The target was a bacterial BrnT family toxin: MDILPEPLVFEWDTGNFDKNERQHGVTNKEAEEIFVHKPLLLLQDTVHSKGEMRYQVMGETGATRLLFIVFTVRKRKVRIISARLMDKKERRMYEKAKKI

The starting minibinder was: MEERREELRRELFRLLDRIRARFRRRGEMVAFVFFSSNPSLEELLVNIVIALDFMKDEDAYRRFMREYERLRRKYRAL

Predicted complex (target, then binder):
């Protein structure tokens, strides 16, 4: 049972378009890339906000950038809420998972 | 051979579930790799190791690691 919709489709609107690039230097394309590269680490703690479930994941882009992303699923589309570079602890954790 | 693999798969699932339940009860952070909807033996083994790396309680870590190593030996014997 996957959390991610199949096919993988993303929702972008004025509420989240360009936000992560402005705030964190992460483009929409980069954020989408981590969902098709392995490994993708899912944190067990989910966050509820205004009645919707939010997921926290760590992944790698095609250009080897390491991202931490918060997303939700609405109407079978992935809506990226936040996308930023991993911090030091997160990178250490992710790199360990890659070596296993 | 397939019966042995499926039995081991169930044992690994149960071990992972116990580890995850402990983290949930204590409100502690843990992550796991999301490979597929129906994880393989190899994916289960990997997720157990990753989860144990988050475990701060040394006694619990050693207990779960012993269980994991027993199952890993079964896996290597397939």
């Amino acid at each position: 049972m996957d959390i991610l919709p199949e096919p993988l489709v993303f929702e972008w609107d004025t509420g989240n378009f360009d936000k992560n690039e402005r705030q964190h230097g992460v483009t929409n394309k980069e954020a989408e890339e981590i969902f098709v590269h392995k490994p993708l680490l899912l944190l067990q703690d989910t966050v509820h906000s205004k009645g919707e479930m939010r997921y926290q994941v760590m992944g790698e882009t095609g250009a080897t950038r390491l991202l931490f992303i918060v997303f939700t699923v609405r109407k079978r589309k992935v809506r990226i809420i936040s996308a930023r570079l991993m911090d030091k602890k997160e990178r250490r954790m992710y790199e360990k998972a890659k070596k296993i | 051979m397939e019966e042995r693999r499926e039995e081991l798969r169930r044992e690994l699932f149960r071990l992972l579930d116990r580890i995850r339940a402990r983290f949930r009860r204590r409100g502690e952070m843990v992550a796991f790799v999301f490979f597929s909807s129906n994880p393989s033996l190899e994916e289960l083994l990997v997720n157990i190791v990753i989860a144990l790396d988050f475990m701060k309680d040394e006694d619990a870590y050693r207990r779960f690691m012993r269980e994991y190593e027993r199952l890993r030996r079964k896996y290597r014997a397939l």

All structures and outcomes here were predicted by computation, and none was tested experimentally.

The first mutant carried F32Y, in the binder's strand. The starting design could not be placed reliably on the target, so Phe32 had no known partners. The mutant ranked far better and became the incumbent, the design to beat. Tyr32 lay against the target's Ile3 and Leu42, paired its backbone with that of Leu42, and hydrogen-bonded to Gln44. The added hydroxyl may have helped settle the strand where hydrophobic and polar surfaces met.

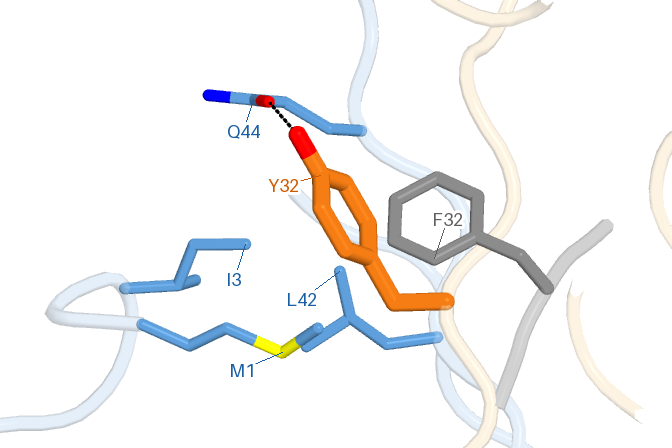
F32Y beside target Met1, Ile3, Leu42 and Gln44, with the old side chain gray, the new one orange and target residues blue. In every panel, a dashed line is a polar contact in that particular model; the description keeps to bonds found in a majority of the models.

F34A removed a ring farther along the strand. Binder Phe34 had touched the target's Met1, Lys38, Leu40 and Leu42, and formed a backbone hydrogen bond with Leu40. This mutant ranked far worse, with no dependable binding arrangement. A methyl group probably covered too little of that largely nonpolar patch, even though alanine could still offer the same backbone bond.

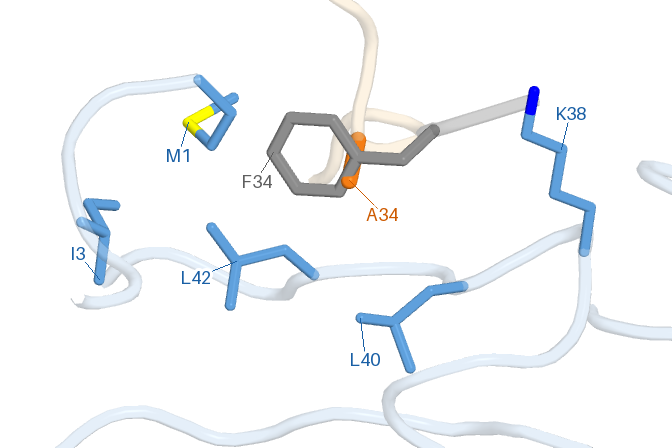
F34A with target Met1, Ile3, Lys38, Leu40 and Leu42.

S36E put an acid in the loop after the strand, where binder Ser36 had made no lasting contact. The ranking was essentially unchanged, and the incumbent stayed. Glu36 reached target Lys38, while binder Arg24 lost its contact with target Thr46. Despite the opposite charges, no salt bridge to Lys38 appeared, and the gain and loss may have offset each other.

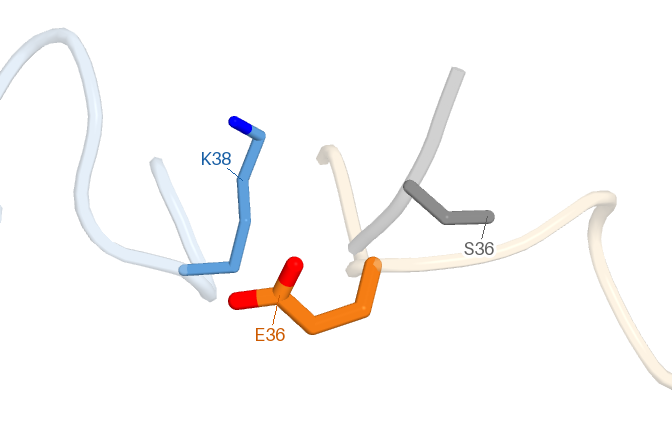
S36E with target Lys38.

In the binder's second helix, F54V shortened a residue that had rested on the target's Leu43 and Met93. The result ranked far worse and could not be docked with confidence. Valine likely lacked the reach to span both hydrophobic side chains, and its branching near the backbone is also less suited to a helix.

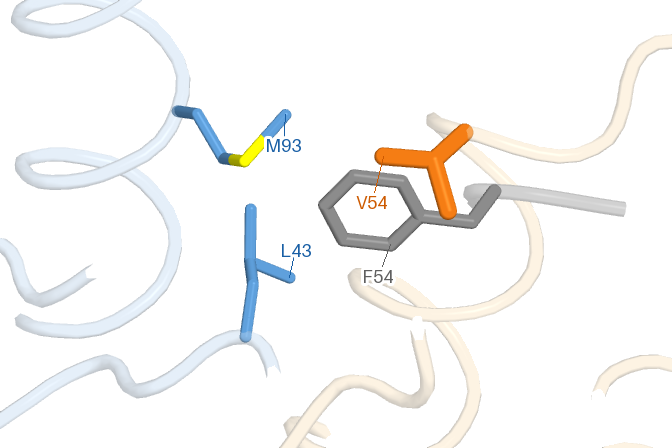
F54V with target Leu43 and Met93.

Next came F23Y/Y32F/F34P. Phe23, in the binder's first helix, had grazed target Thr46, while Tyr32 and Phe34 had paired the strand with target Leu42 and Leu40. The combination ranked far worse. The binder shifted, and Tyr23 found no stable partner. Phe32 touched target Gln44 without a hydrogen bond, and Pro34 lost target Met1, Lys38 and the backbone bond to Leu40. Proline has no amide hydrogen and plausibly disrupted the pairing, though its effect was not isolated.

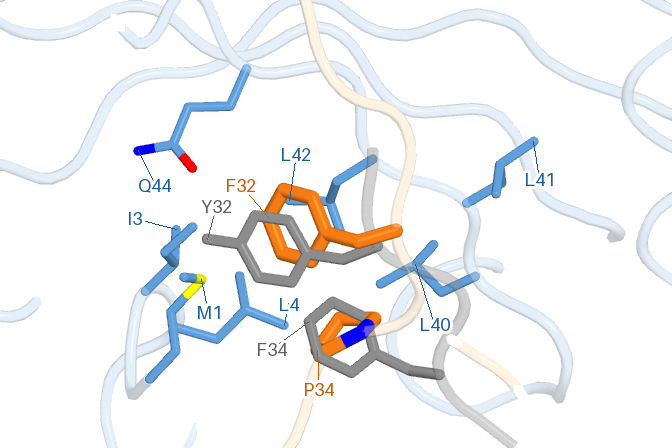
Y32F/F34P with target Met1, Ile3, Leu4, Leu40, Leu41, Leu42 and Gln44.

M29H/F34V/I50H altered the loop before the strand, the strand itself and the second helix. Binder Met29 had contacted target Leu43, Gln44, Asp45 and Gln56; Phe34 had covered the patch around target Leu40; and Ile50 had met target Lys96 and Ala97. This mutant ranked far worse, and no credible complex emerged. Two polar histidines and a smaller valine probably removed too much hydrophobic contact, but the blame could not be apportioned.

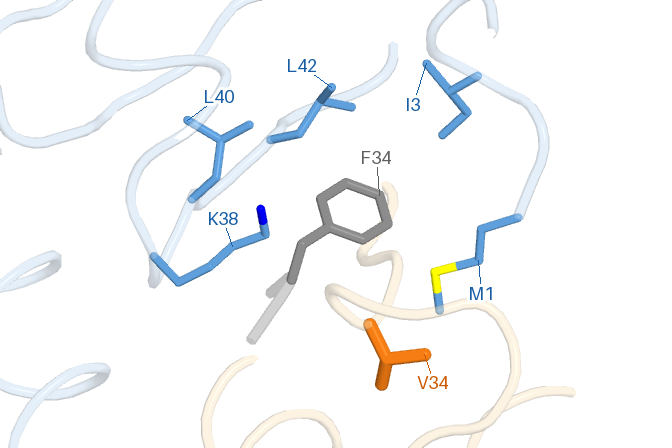
F34V, laid onto the earlier design's pose, with target Met1, Ile3, Lys38, Leu40 and Leu42.

M29L/S36E/V49E replaced the same methionine, along with Ser36 and the second helix's Val49, neither of which had engaged the target consistently. It ranked better, and all three changes passed into the new incumbent. Leu29 kept target Leu43 and Asp45, Glu36 met Lys38, and Glu49 brushed Lys96, although contacts with Thr46 were lost. Acids near the target's lysines may have improved the charge match. Since S36E alone had been neutral, the gain probably involved one or both of the other changes.

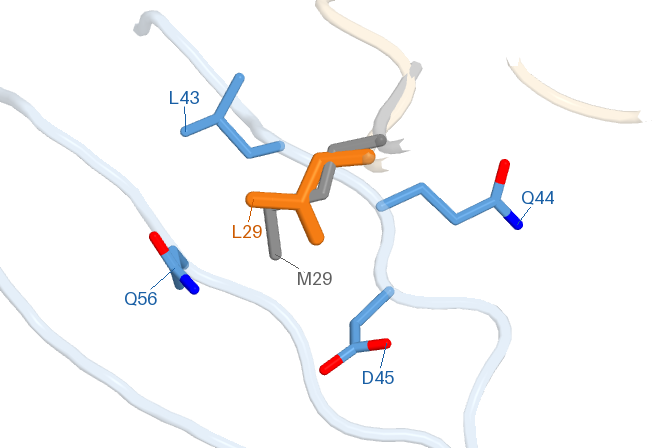
M29L with target Leu43, Gln44, Asp45 and Gln56.

F34Y/F35W/F54V exchanged three binder phenylalanines. On the target, Phe34 had touched Met1, Lys38 and Leu42, the loop residue Phe35 had touched Pro39, and Phe54 had touched Leu43 and Met93. The mutant ranked far worse than the incumbent. In a displaced pose, Tyr34 hydrogen-bonded to the target backbone at Met1, Ile3 and Leu4, Trp35 moved to Met1, and Val54 came away from the target. The new bonds at the target's amino terminus apparently did not compensate for the lost helix contacts.

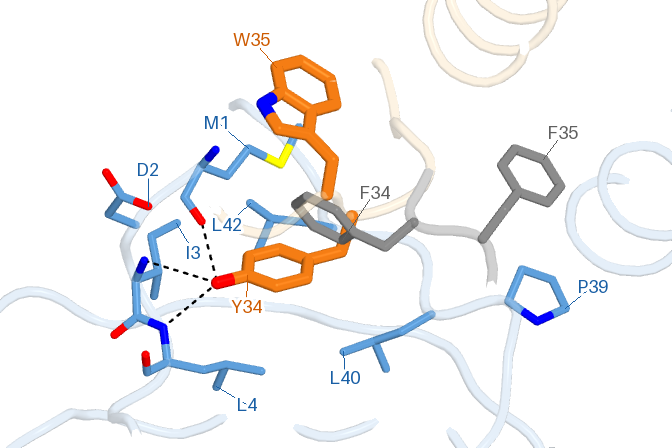
F34Y/F35W with target Met1, Asp2, Ile3, Leu4, Pro39, Leu40 and Leu42.

F34Y was then made alone, adding a hydroxyl to the ring that had sat against target Met1, Lys38 and Leu42. It too ranked far worse. Tyr34 kept Met1, Lys38 and the backbone bond but leaned on Leu40 in place of Leu42, and binder Tyr32 picked up target Met1. These modest differences did not explain so large a drop.

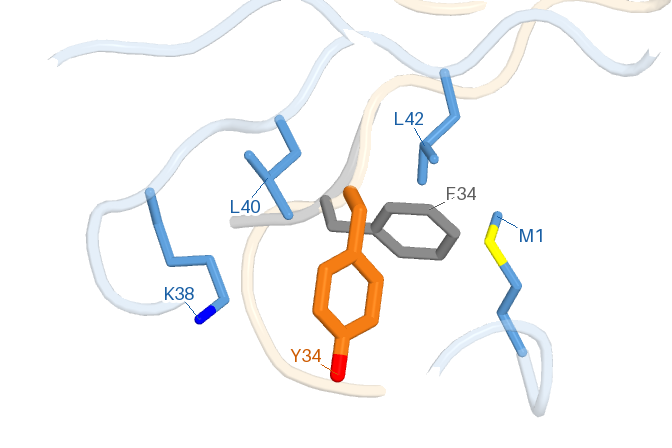
F34Y with target Met1, Lys38, Leu40 and Leu42.

L29R/F34L/F35E put a charge at each end of the binder's strand and an aliphatic residue within it. Leu29 had contacted target Leu43 and Asp45, Phe34 the patch beside target Met1, and Phe35 target Pro39. A far worse ranking followed, with no trustworthy pose. Charged groups are costly to bury, which, together with the loss of two rings, offered a likely explanation.

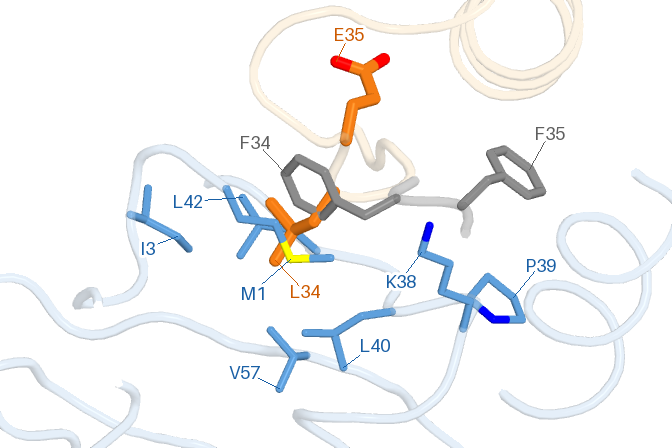
F34L/F35E with target Met1, Ile3, Lys38, Pro39, Leu40, Leu42 and Val57.

F23A/F34Y/L52V combined the strand tyrosine with a smaller residue in each of the first two helices. Binder Phe23 and Leu52 had no persistent target partners, whereas Phe34 had lain on target Met1, Lys38 and Leu42. This mutant ranked better and took over as the incumbent. Tyr34 preserved those contacts and the backbone bond to Leu40, Ala23 grazed target Thr46, and Val52 stayed off the interface. Binder Phe35 gained target Ala97, and Glu49 formed a salt bridge with target Lys96, while the losses included the hydrogen bond from Tyr32 to target Gln44. Because F34Y alone had ranked far worse, the smaller helix residues may have let the binder settle in a way that accommodated it.

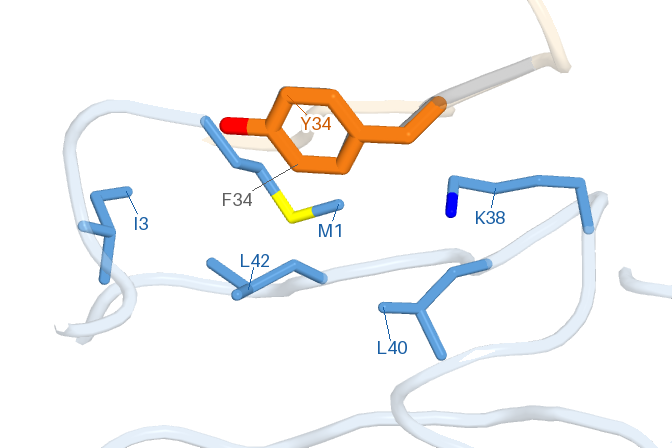
F34Y with target Met1, Ile3, Lys38, Leu40 and Leu42.

F35W enlarged the binder loop residue that now nestled among the target's Pro39, Ala97 and Ile100. The change ranked far worse. Trp35 retained those partners and added a hydrogen bond to the backbone of Ala97, but binder Tyr34 lost target Leu42. The bulkier ring perhaps disturbed the adjoining strand, although the contacts hardly accounted for the size of the decline.

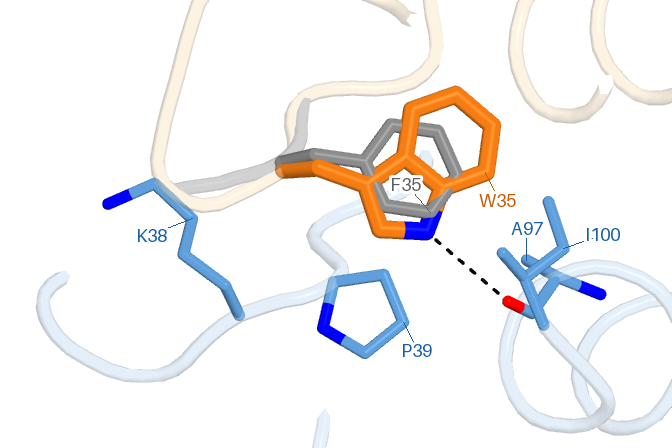
F35W with target Lys38, Pro39, Ala97 and Ile100.

F35W/N38E/R76E replaced that phenylalanine again and added acids at binder Asn38, in a loop, and Arg76, in the third helix, both previously without regular target contact. It ranked worse than the incumbent. Trp35 made the same contacts as before, neither glutamate engaged the target, and binder Val46 gained target Lys96. Tryptophan was the likeliest liability, given its result alone.

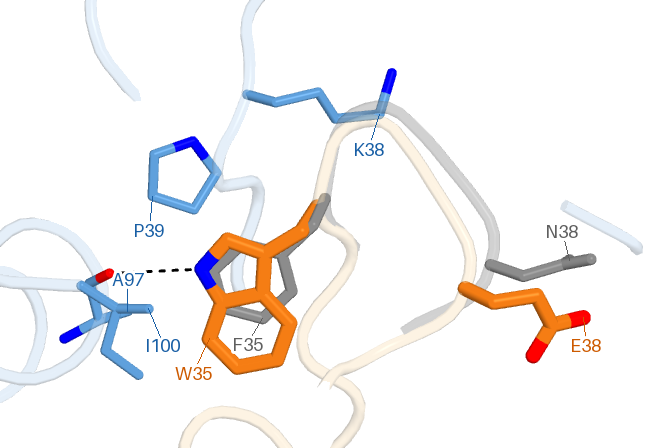
F35W/N38E with target Lys38, Pro39, Ala97 and Ile100.

In M1S/F35W/R72K, the change beside target Pro39, Ala97 and Ile100 was joined by changes at the binder's own Met1 and its third-helix Arg72, both off the interface. Again the mutant ranked worse. Ser1 and Lys72 found no partners, Trp35 bonded to the backbone of target Ala97, and Val46 touched target Lys96. The repetition suggested that an extra hydrogen bond did not make tryptophan a better fit.

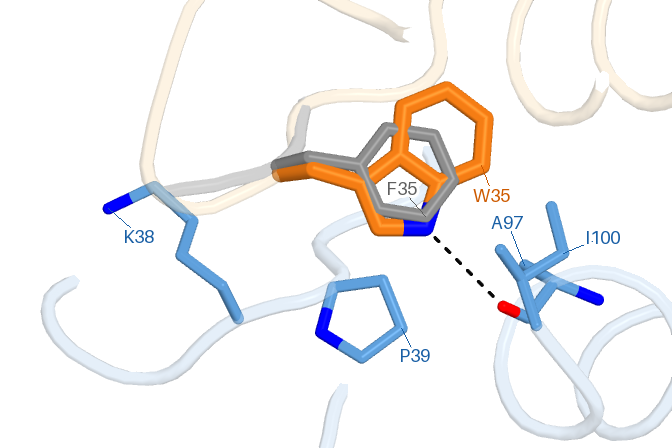
F35W near target Lys38, Pro39, Ala97 and Ile100.

F35W/F54V/Y61K coupled the same loop change to replacements of binder Phe54, which had bridged target Leu43 and Met93, and Tyr61, a third-helix residue with no sustained target contact. This combination also ranked worse. Trp35 behaved as before, Lys61 stayed clear of the target, and Tyr32 regained packing against target Leu42. Val54 reached only Met93, consistent with valine being too short, though the tryptophan could also have contributed.

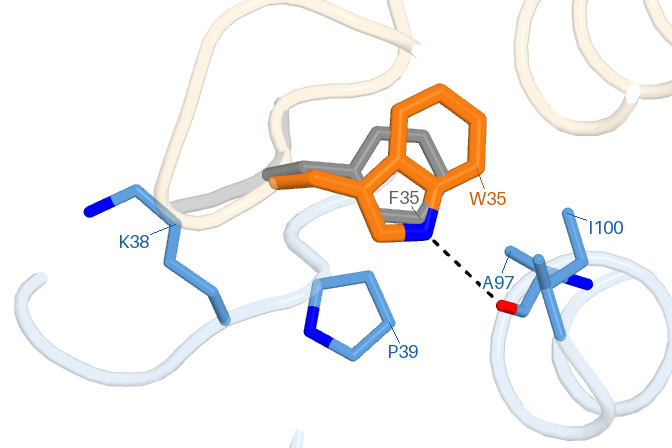
F35W alongside target Lys38, Pro39, Ala97 and Ile100.

R24K/L29K/E42K introduced three lysines. In the binder's first helix Arg24 had skimmed target Thr46, in the loop Leu29 had met target Leu43 and Asp45, and in the second helix Glu42 had rested on target Ile100. The ranking was worse. Lys24 lost Thr46, Lys29 kept Leu43 but traded Asp45 for a hydrogen bond to target Gln56, and Lys42 still touched Ile100. A charge beside Leu43 may have been unfavorable, but no single cause was established.

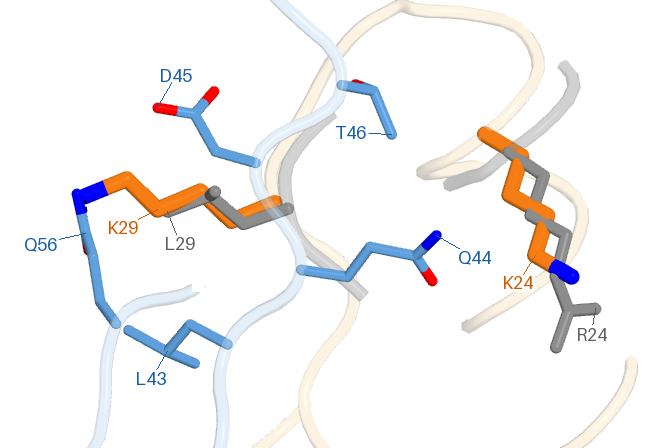
R24K/L29K with target Leu43, Gln44, Asp45, Thr46 and Gln56.

E28R/L29S/F35L changed the loops flanking the strand. Binder Glu28 had lightly touched target Gln44 and Thr46, Leu29 had covered Leu43 and Asp45, and Phe35 had sat among Pro39, Ala97 and Ile100. The mutant ranked far worse, and its position on the target became uncertain. Smaller side chains at 29 and 35 probably loosened both ends of the strand, with an unknown contribution from the charge reversal.

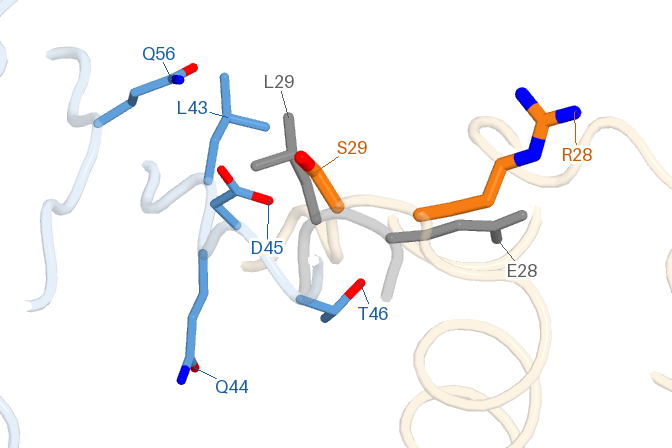
E28R/L29S with target Leu43, Gln44, Asp45, Thr46 and Gln56.

Y34Q/F35S/I50R placed polar side chains in the binder's strand, loop and second helix. Tyr34 had contacted target Met1, Lys38 and Leu42, Phe35 the site beside target Pro39, and Ile50 target Leu41 and Met93. It ranked far worse and yielded no reliable complex. Removing both rings while putting arginine against a hydrophobic surface likely dismantled the center of the interface.

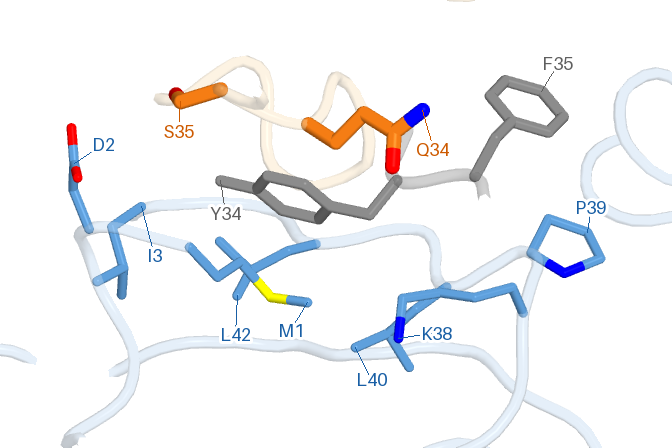
Y34Q/F35S, laid onto the earlier design's pose, with target Met1, Asp2, Ile3, Lys38, Pro39, Leu40 and Leu42.

The best design overall was therefore the incumbent carrying F23A/M29L/F32Y/F34Y/S36E/V49E/L52V. It ranked far better than the start, and its interface was predicted with confidence.

Its sequence was: MEERREELRRELFRLLDRIRARARRRGELVAYVYFESNPSLEELLVNIEIAVDFMKDEDAYRRFMREYERLRRKYRAL

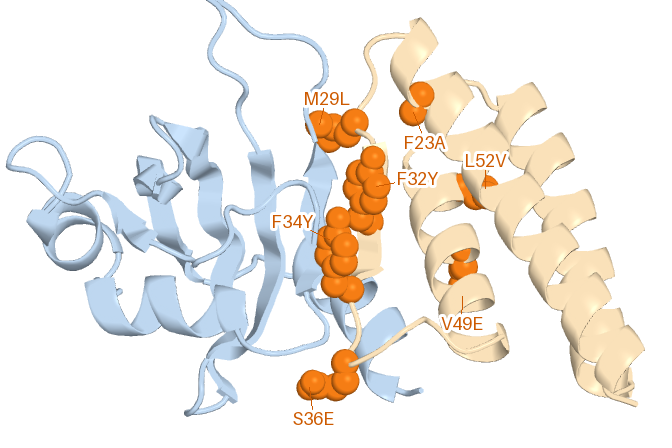
The whole final complex, with the target pale blue, the binder pale orange and side chains that differ from the start as orange spheres.

For this target, the predictions favored a binder strand paired with the target's own, through backbone hydrogen bonds from binder positions 30, 32 and 34 to target Gln44, Leu42 and Leu40. Tyrosine at 32, against target Ile3, was the only change to improve the ranking alone, although its hydrogen bond to Gln44 proved dispensable. Position 34 favored an aromatic ring against target Met1, Lys38 and Leu42, with tyrosine succeeding only alongside F23A/L52V.

Around the strand, the predictions favored hydrophobic side chains of suitable size: Leu29 on target Leu43, Phe35 among Pro39, Ala97 and Ile100, Val46 on Ala97 and Ile100, Ile50 on Leu41 and Met93, and Phe54 across Leu43 and Met93. Acids complemented the target's lysines, with binder Glu49 and Asp53 forming salt bridges to Lys96 and Glu36 lying against Lys38. The clearest things to avoid were alanine at 34, tryptophan at 35 and valine at 54, each of which ranked far worse alone. On the weaker evidence of combined changes, the predictions also disfavored proline or other nonaromatic residues at 34, smaller or charged ones at 35, and polar or charged ones at 29 and 50.